User: What chemical problem does this site on a bacterial lipoyl-binding domain-containing protein pose? The binder is a helical minibinder of 85 residues.

Target: MIELVISQEEWPAEQQVDGMVAEWKAAVGDTVKLGETILEIVVVKTNMEVPAPVSGILQEICVAKGELFKPETVLARIG

Starting binder: SQNEYRENIQIVIDFFQEQYDELEDELNDAIDDGDPDDEINRIESFMEAYQIRIDKLKSALASDDAEIKKTAEKYSSLAEWVLSQ

In silico complex, binder last:
């Protein structure tokens, strides 16, 4: 089981502002491919496309659309 | 203070409303331009995310002092960013 996270190093640069989930492009139960954009988030005014870190099945969404999260938060599980 | 907490929540509401309003203009332009369905759906998803946040923040302002404080603390970094602009 692989956890989808966005590290502090990947965070869109300038502020320690929480991200917001804007769109899940896959649903629980979907097969995703390594590198496929599966999520888009917003940090302040910066949009960030988030790729799947592995190929597999999206097992769990941990942060729903419209919710805030910090760097290093587990966003999803793929396995 | 409770007054500062409420003010910071309102600052974030106003900021999210501005983002929503910009996306609404973007949506209208995308529709007028005949943009693909997936782009229209993307804009609508972003608008919905902001509306969810706006609605929850407004609900928090109508709640008790403990919920207002908790909410203001959750958004403190964003409120600080908005105030610094």
């Amino acid at each position: 089981m692989i956890e989808l996270v966005i590290s502090q190093e990947e965070w869109p640069a300038e502020q320690q502002v929480d991200g917001m989930v804007a769109e899940w492009k896959a649903a629980v139960g979907d097969t995703v491919k390594l590198g496929e954009t599966i999520l888009e988030i917003v940090v302040v005014k910066t949009n960030m496309e988030v790729p799947a870190p592995v190929s597999g099945i999206l097992q769990e969404i941990c942060v729903a659309k419209g919710e805030l999260f910090k760097p290093e938060t587990v966003l999803a599980r793929i396995g | 203070s409770q007054n500062e907490y409420r003010e910071n929540i309102q600052i974030v509401i106003d900021f999210f409303q501005e983002q929503y309003d910009e996306l609404e203009d973007e949506l209208n332009d995308a529709i007028d331009d005949g943009d693909p369905d997936d782009e229209i759906n993307r804009i609508e998803s972003f608008m919905e995310a902001y509306q969810i946040r706006i609605d929850k923040l407004k609900s928090a302002l109508a709640s008790d002092d403990a919920e207002i404080k908790k909410t203001a603390e959750k958004y403190s970094s964003l409120a600080e960013w908005v105030l610094s602009q």

Expert: The binder must fit its helices against strands and loops where greasy and charged groups lie side by side. The target's Met20, Ala22, Val42, Val44 and Leu68 offer nonpolar surface, while Glu23, Glu40, Lys45, Lys65 and Glu67 need water or polar partners. All structures here, and all verdicts on whether binding rises, falls or holds, are computed rather than measured.

User: Should E48R+A49V be avoided?

Expert: Yes, predicted binding drops sharply. In the starting binder's second helix, Glu48 forms a salt bridge with the target's Lys65, and Ala49 nestles against the target's Met20 and Lys65. Arginine could repel that lysine and valine could crowd a tight spot, but the variant's pose is too uncertain to tell.

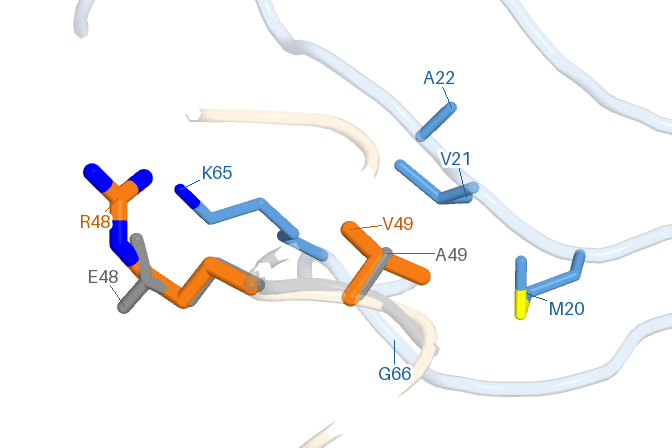
E48R+A49V laid onto the starting pose near the target's Met20 and Lys65, with old side chains gray, new ones orange and target residues blue. Dashes in these pictures mark polar contacts in a single prediction; the description keeps to bonds found in a majority of the models.

User: True or false: Q19E+E67I strengthens binding to the target.

Expert: True, predicted binding improves, and this design becomes the current lead. Gln19, in the binder's first helix, only grazes the target's Lys45, whereas Glu19 lies against it and forms a salt bridge. The binder's position 67, in the third helix, has no lasting target contact either way. The new charge pair is a plausible cause, though neither substitution is tested alone.

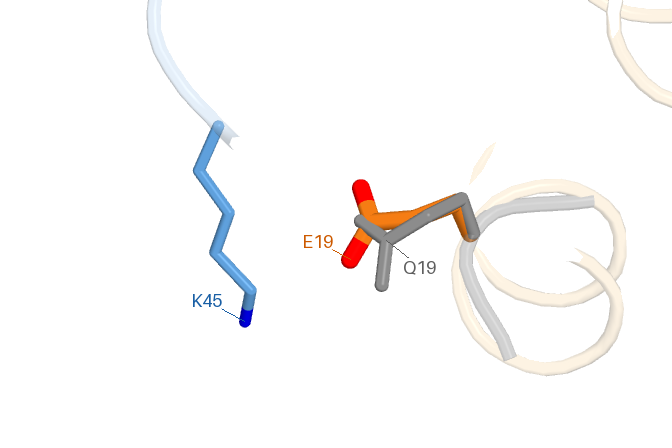
Q19E beside the target's Lys45.

User: Where does F15W stand relative to the current lead?

Expert: Behind it in predicted binding. The binder's Phe15, in the first helix, rests on the target's Val44 and Lys45, while tryptophan keeps only Val44. The larger ring may fit poorly beside this loop.

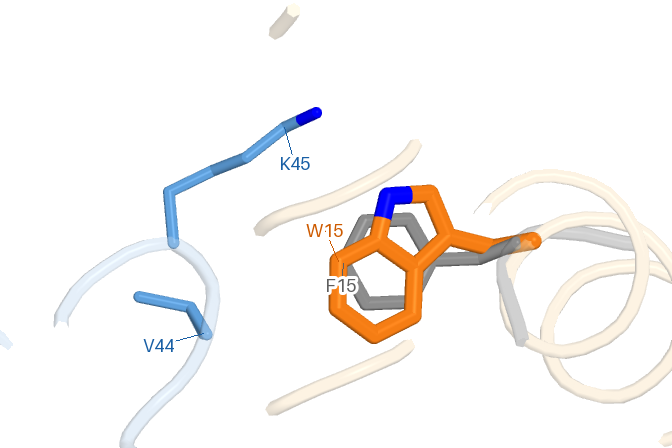
F15W beside the target's Val44 and Lys45.

User: Should L78I be avoided?

Expert: No, it boosts predicted binding and joins the current lead. Leu78, in the binder's third helix, touches the target's Val17, whereas Ile78 meets the target's Leu68. The binder's Ser77 shifts its hydrogen bond from the backbone of the target's Gln16 to that of Asp18, and the binder's Glu22 pairs with the target's Lys45, although some packing elsewhere is lost. Branching nearer the backbone may seat the helix better at no cost in hydrophobicity.

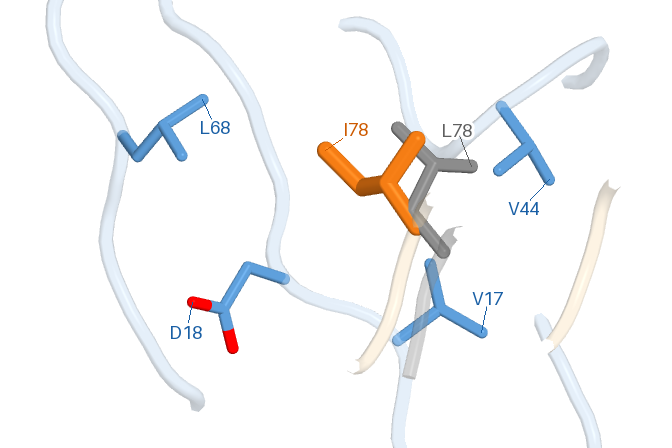
L78I among the target's Val17, Asp18, Val44 and Leu68.

User: True or false: F46L strengthens binding.

Expert: False; predicted binding gets much weaker. Phe46, in the binder's second helix, spreads over the target's Ala22, Glu40, Val42 and Asn47. Leucine keeps Ala22 and Val42 but loses the others, suggesting that this patch needs a broad, flat ring as well as nonpolar character.

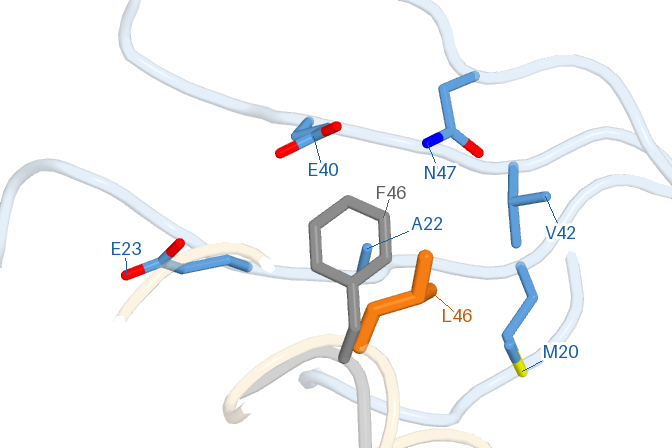
F46L near the target's Ala22, Glu40, Val42 and Asn47.

User: How does D32A compare with the current lead?

Expert: The two are about level in predicted binding, so the lead stays. Neither aspartate nor alanine at this spot in the binder's first helix holds a contact with the target, which probably explains why the charge is dispensable.

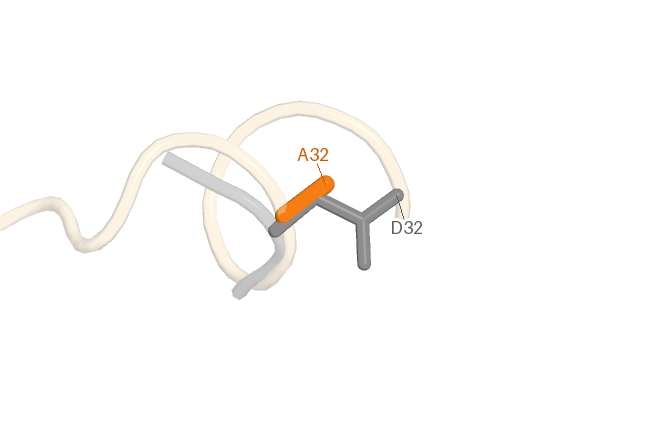
D32A, with no target residue near enough to draw.

User: Should Y50I be avoided?

Expert: Yes, predicted binding falls steeply. Tyr50, in the binder's second helix, lies against the target's Met20, which isoleucine hardly reaches. The binder's Ala49 also slips from Met20 toward the target's Ala22. Methionine packs well against aromatic rings, and a short, branched side chain seems a poor replacement.

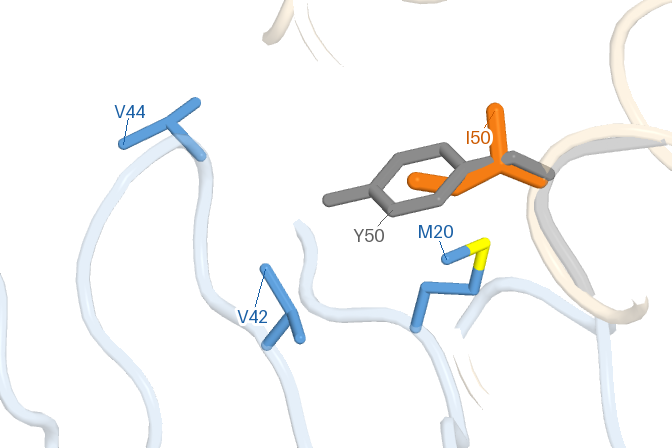
Y50I near the target's Met20, Val42 and Val44.

User: True or false: E19R+F46M strengthens binding.

Expert: False; binding is predicted to be far weaker. The binder's Arg19 touches the target's Lys45, but puts a positive charge where glutamate made a salt bridge. The binder's Met46 only brushes the target's Ala22, Glu40 and Asn47, and loses Val42. Either change could hurt, and the weakened packing echoes F46L.

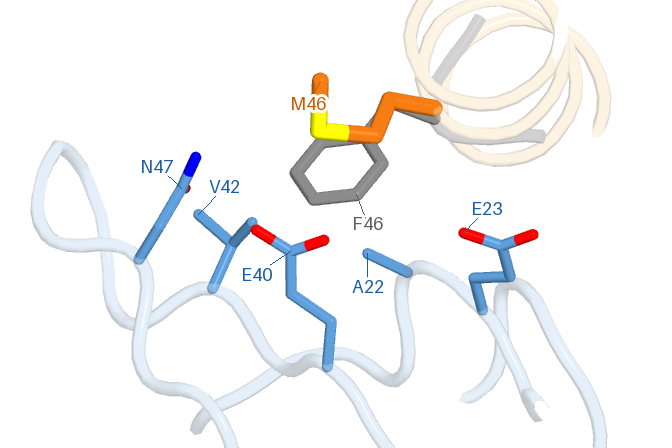
F46M near the target's Ala22, Glu40, Val42 and Asn47.

User: Where does F15M+A49T stand?

Expert: Far behind the current lead in the predictions. The binder's Met15 keeps the target's Val44 but loses Lys45. The binder's Thr49 keeps the target's Met20, loses Lys65 and hydrogen-bonds to the backbone of Ala22, while the binder's Ser45 loses its own bond to that backbone. Threonine branches like valine, so crowding at position 49 would fit both results, although neither design isolates it.

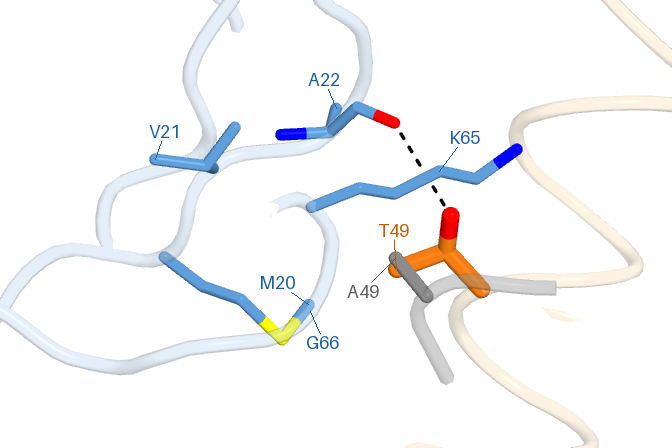
A49T near the target's Met20, Ala22 and Lys65.

User: Is Y75W one to avoid?

Expert: Yes, it brings a large predicted loss. Both rings at this position in the binder's third helix contact the target's Leu68. With tryptophan, however, the binder's Ala49 leaves the target's Met20, and the binder's Arg53 stops packing against the target's Gly66. The extra bulk may nudge the neighboring helix out of place.

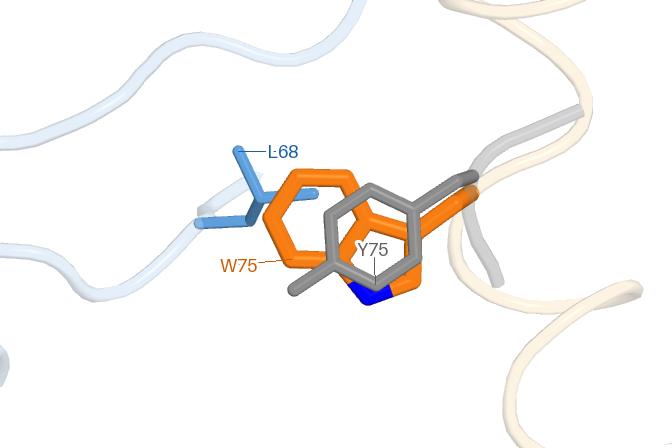
Y75W beside the target's Leu68.

User: True or false: F15L+L57A strengthens binding.

Expert: True, modelled binding improves, making this the current lead. The binder's Leu15 gives up the target's Val44 and only skims Lys45, while position 57, in the second helix, has no lasting target contact before or after. The binder's Glu18 replaces Glu22 as a partner for that lysine, Glu19 packs against it again, and Ile52 regains the target's Gly66. Smaller side chains may let the helices settle, but the credit cannot be divided. Close packing by the binder's position 15 appears unnecessary.

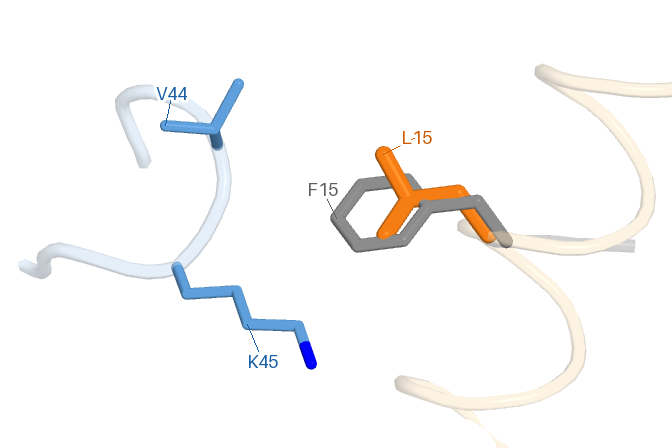
F15L near the target's Val44 and Lys45.

User: Where does E18D+F46W stand relative to the current lead?

Expert: Behind it, by prediction. The binder's Asp18, a carbon shorter than glutamate, loses the salt bridge to the target's Lys45. The binder's Trp46 covers the target's Ala22, Glu40 and Asn47 and hydrogen-bonds to Glu40, but misses Val42. Either loss might outweigh the new bond.

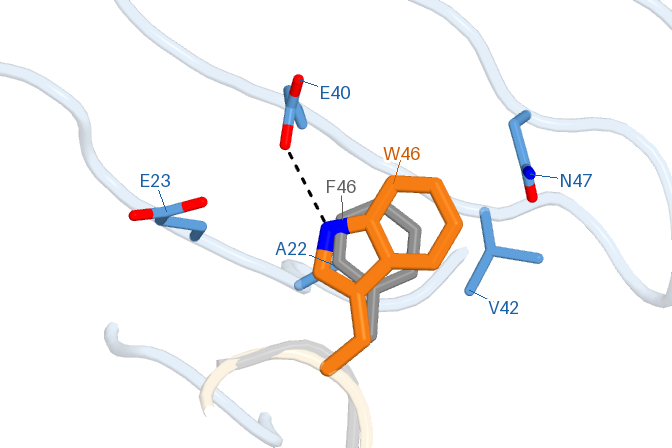
F46W near the target's Ala22, Glu40, Val42 and Asn47.

User: Should D38E+S63G be avoided?

Expert: Not necessarily; it is predicted to be neutral, and is not carried forward. The binder's position 38 is in the second helix and position 63 in a loop. Neither engages the target before or after, so a longer acid and a more flexible loop seem to matter little.

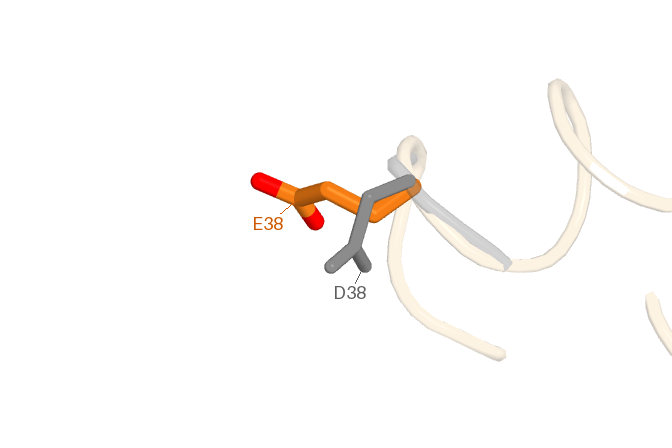
D38E, with no target residue within drawing range.

User: True or false: E4M+L23D strengthens binding.

Expert: False; predicted binding is essentially unchanged, and the lead stands. These substitutions in the binder's first helix remove a charge at one place and add one at another, but none of the old or new side chains stays in touch with the target.

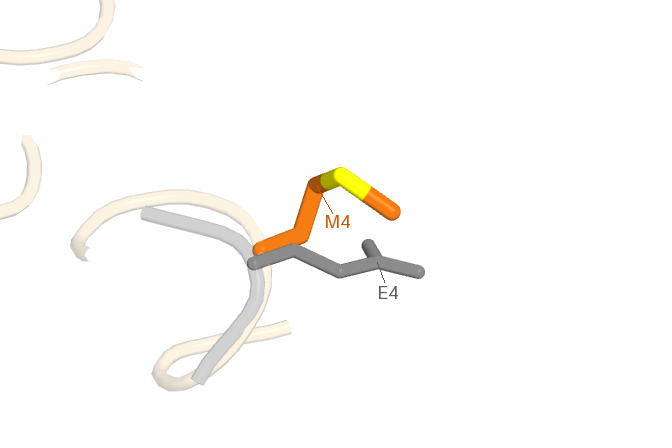
E4M, with no target residue close enough to show.

User: How does Y5A+D32A compare?

Expert: It is roughly level with the current lead in predicted binding, and is not kept. Both positions in the binder's first helix lack lasting target contacts before and after. Trimming even an aromatic ring appears tolerable here.

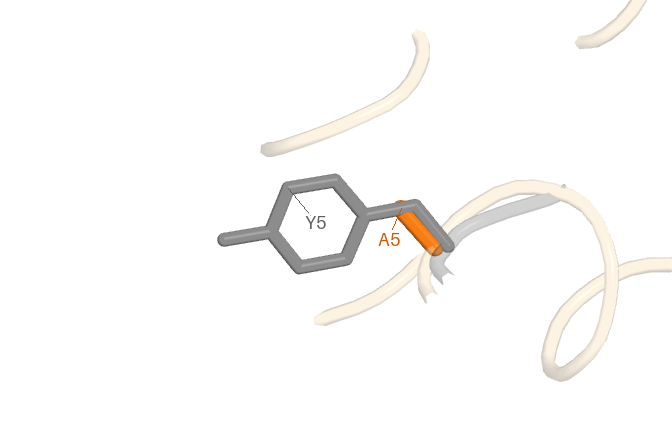
Y5A, with no target residue near enough to appear.

User: Should F46Y+I78F be avoided?

Expert: Yes, predicted binding drops heavily. The binder's Tyr46 keeps phenylalanine's contacts and adds a hydrogen bond to the target's Glu40. The binder's Phe78 keeps the target's Leu68 and also reaches Val17, Asp18 and Val44. These richer contacts do not explain the loss. Stripping water from the hydroxyl or accommodating a ring at position 78 might be costly.

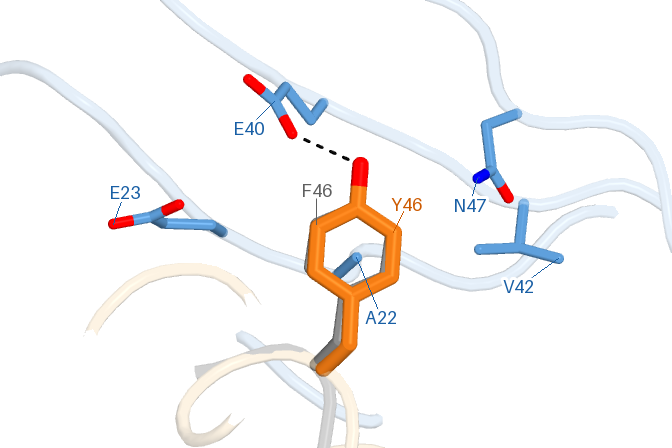
F46Y near the target's Ala22, Glu40, Val42 and Asn47.

User: True or false: I52N+I78Y strengthens binding.

Expert: False; the predicted result is far worse. In the current lead, Ile52 of the second helix rests on the target's Gly66, and Ile78 on the target's Leu68. No reliable pose emerges for the variant, so its contacts are unknown. Asparagine brings polarity to a packing position, and tyrosine again puts a ring at position 78; either could be responsible.

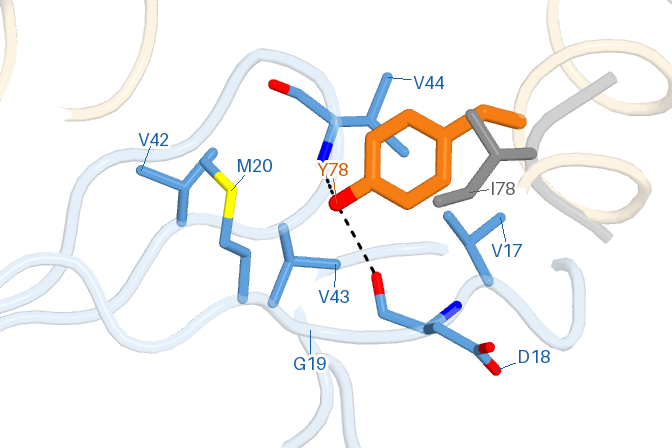
I78Y near the target's Val17, Asp18, Met20 and Val44.

User: Where does S45D+Y50F stand?

Expert: Behind the current lead in predicted binding. Ser45, in the binder's second helix, touches the target's Glu23 and hydrogen-bonds to Lys65 and the backbone of Ala22. Aspartate makes a salt bridge with Lys65, but loses the backbone bond and sets a negative charge beside Glu23. The binder's Phe50 keeps the target's Met20 and adds Val42, while the binder's Glu19 loses its bridge to the target's Lys45. Repulsion at position 45 is plausible, though the missing tyrosine hydroxyl may matter too.

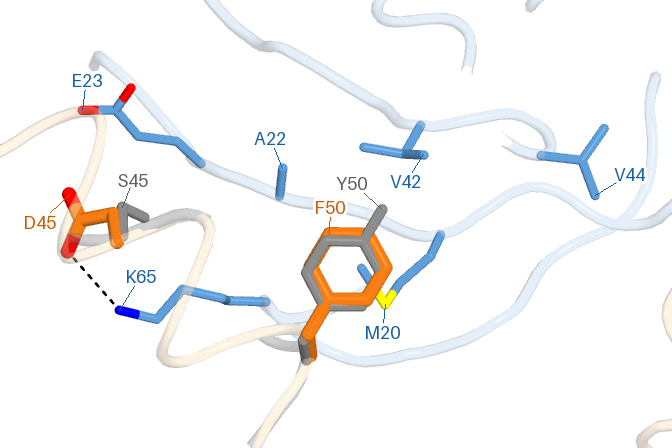
S45D+Y50F near the target's Met20, Ala22, Glu23, Val42 and Lys65.

User: Which design is best overall?

Expert: The one carrying F15L+Q19E+L57A+E67I+L78I. It is predicted to bind far better than the starting design, and its interface is modelled with confidence.

Final binder: SQNEYRENIQIVIDLFQEEYDELEDELNDAIDDGDPDDEINRIESFMEAYQIRIDKAKSALASDDAIIKKTAEKYSSIAEWVLSQ

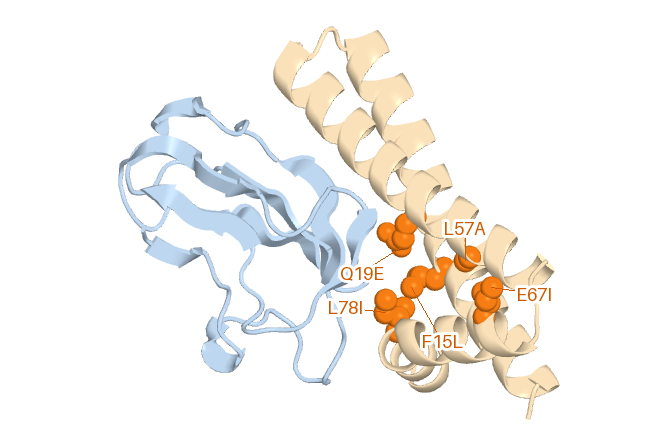
The whole final complex, with the target pale blue, the binder pale orange and side chains that differ from the start as orange spheres.

User: What does this target want from a binder?

Expert: The predictions favor a closely fitted nonpolar center bordered by complementary charges. On the binder's second helix, they favor Phe46 over the target's Ala22, Glu40, Val42 and Asn47, and Tyr50 on the target's Met20. The best design also keeps a small Ala49, a nonpolar Ile52 and a hydrogen-bonding Ser45. On the third helix, Tyr75 and Ile78 suit the target's Leu68.

At the edges, the favored binder offers Glu18 and Glu19 to the target's Lys45, Glu48 to its Lys65, and Arg42 to its Glu40. Leucine is accommodated at the binder's position 15, and the positions tried away from the interface appear tolerant.

The predictions argue against leucine at the binder's position 46, isoleucine at 50, and tryptophan at 15 or 75. With less certainty, since these come from paired substitutions, they also disfavor other replacements at 46, branching at 49, rings at 78, asparagine at 52, aspartate at 18 or 45, and positive charges facing the target's lysines.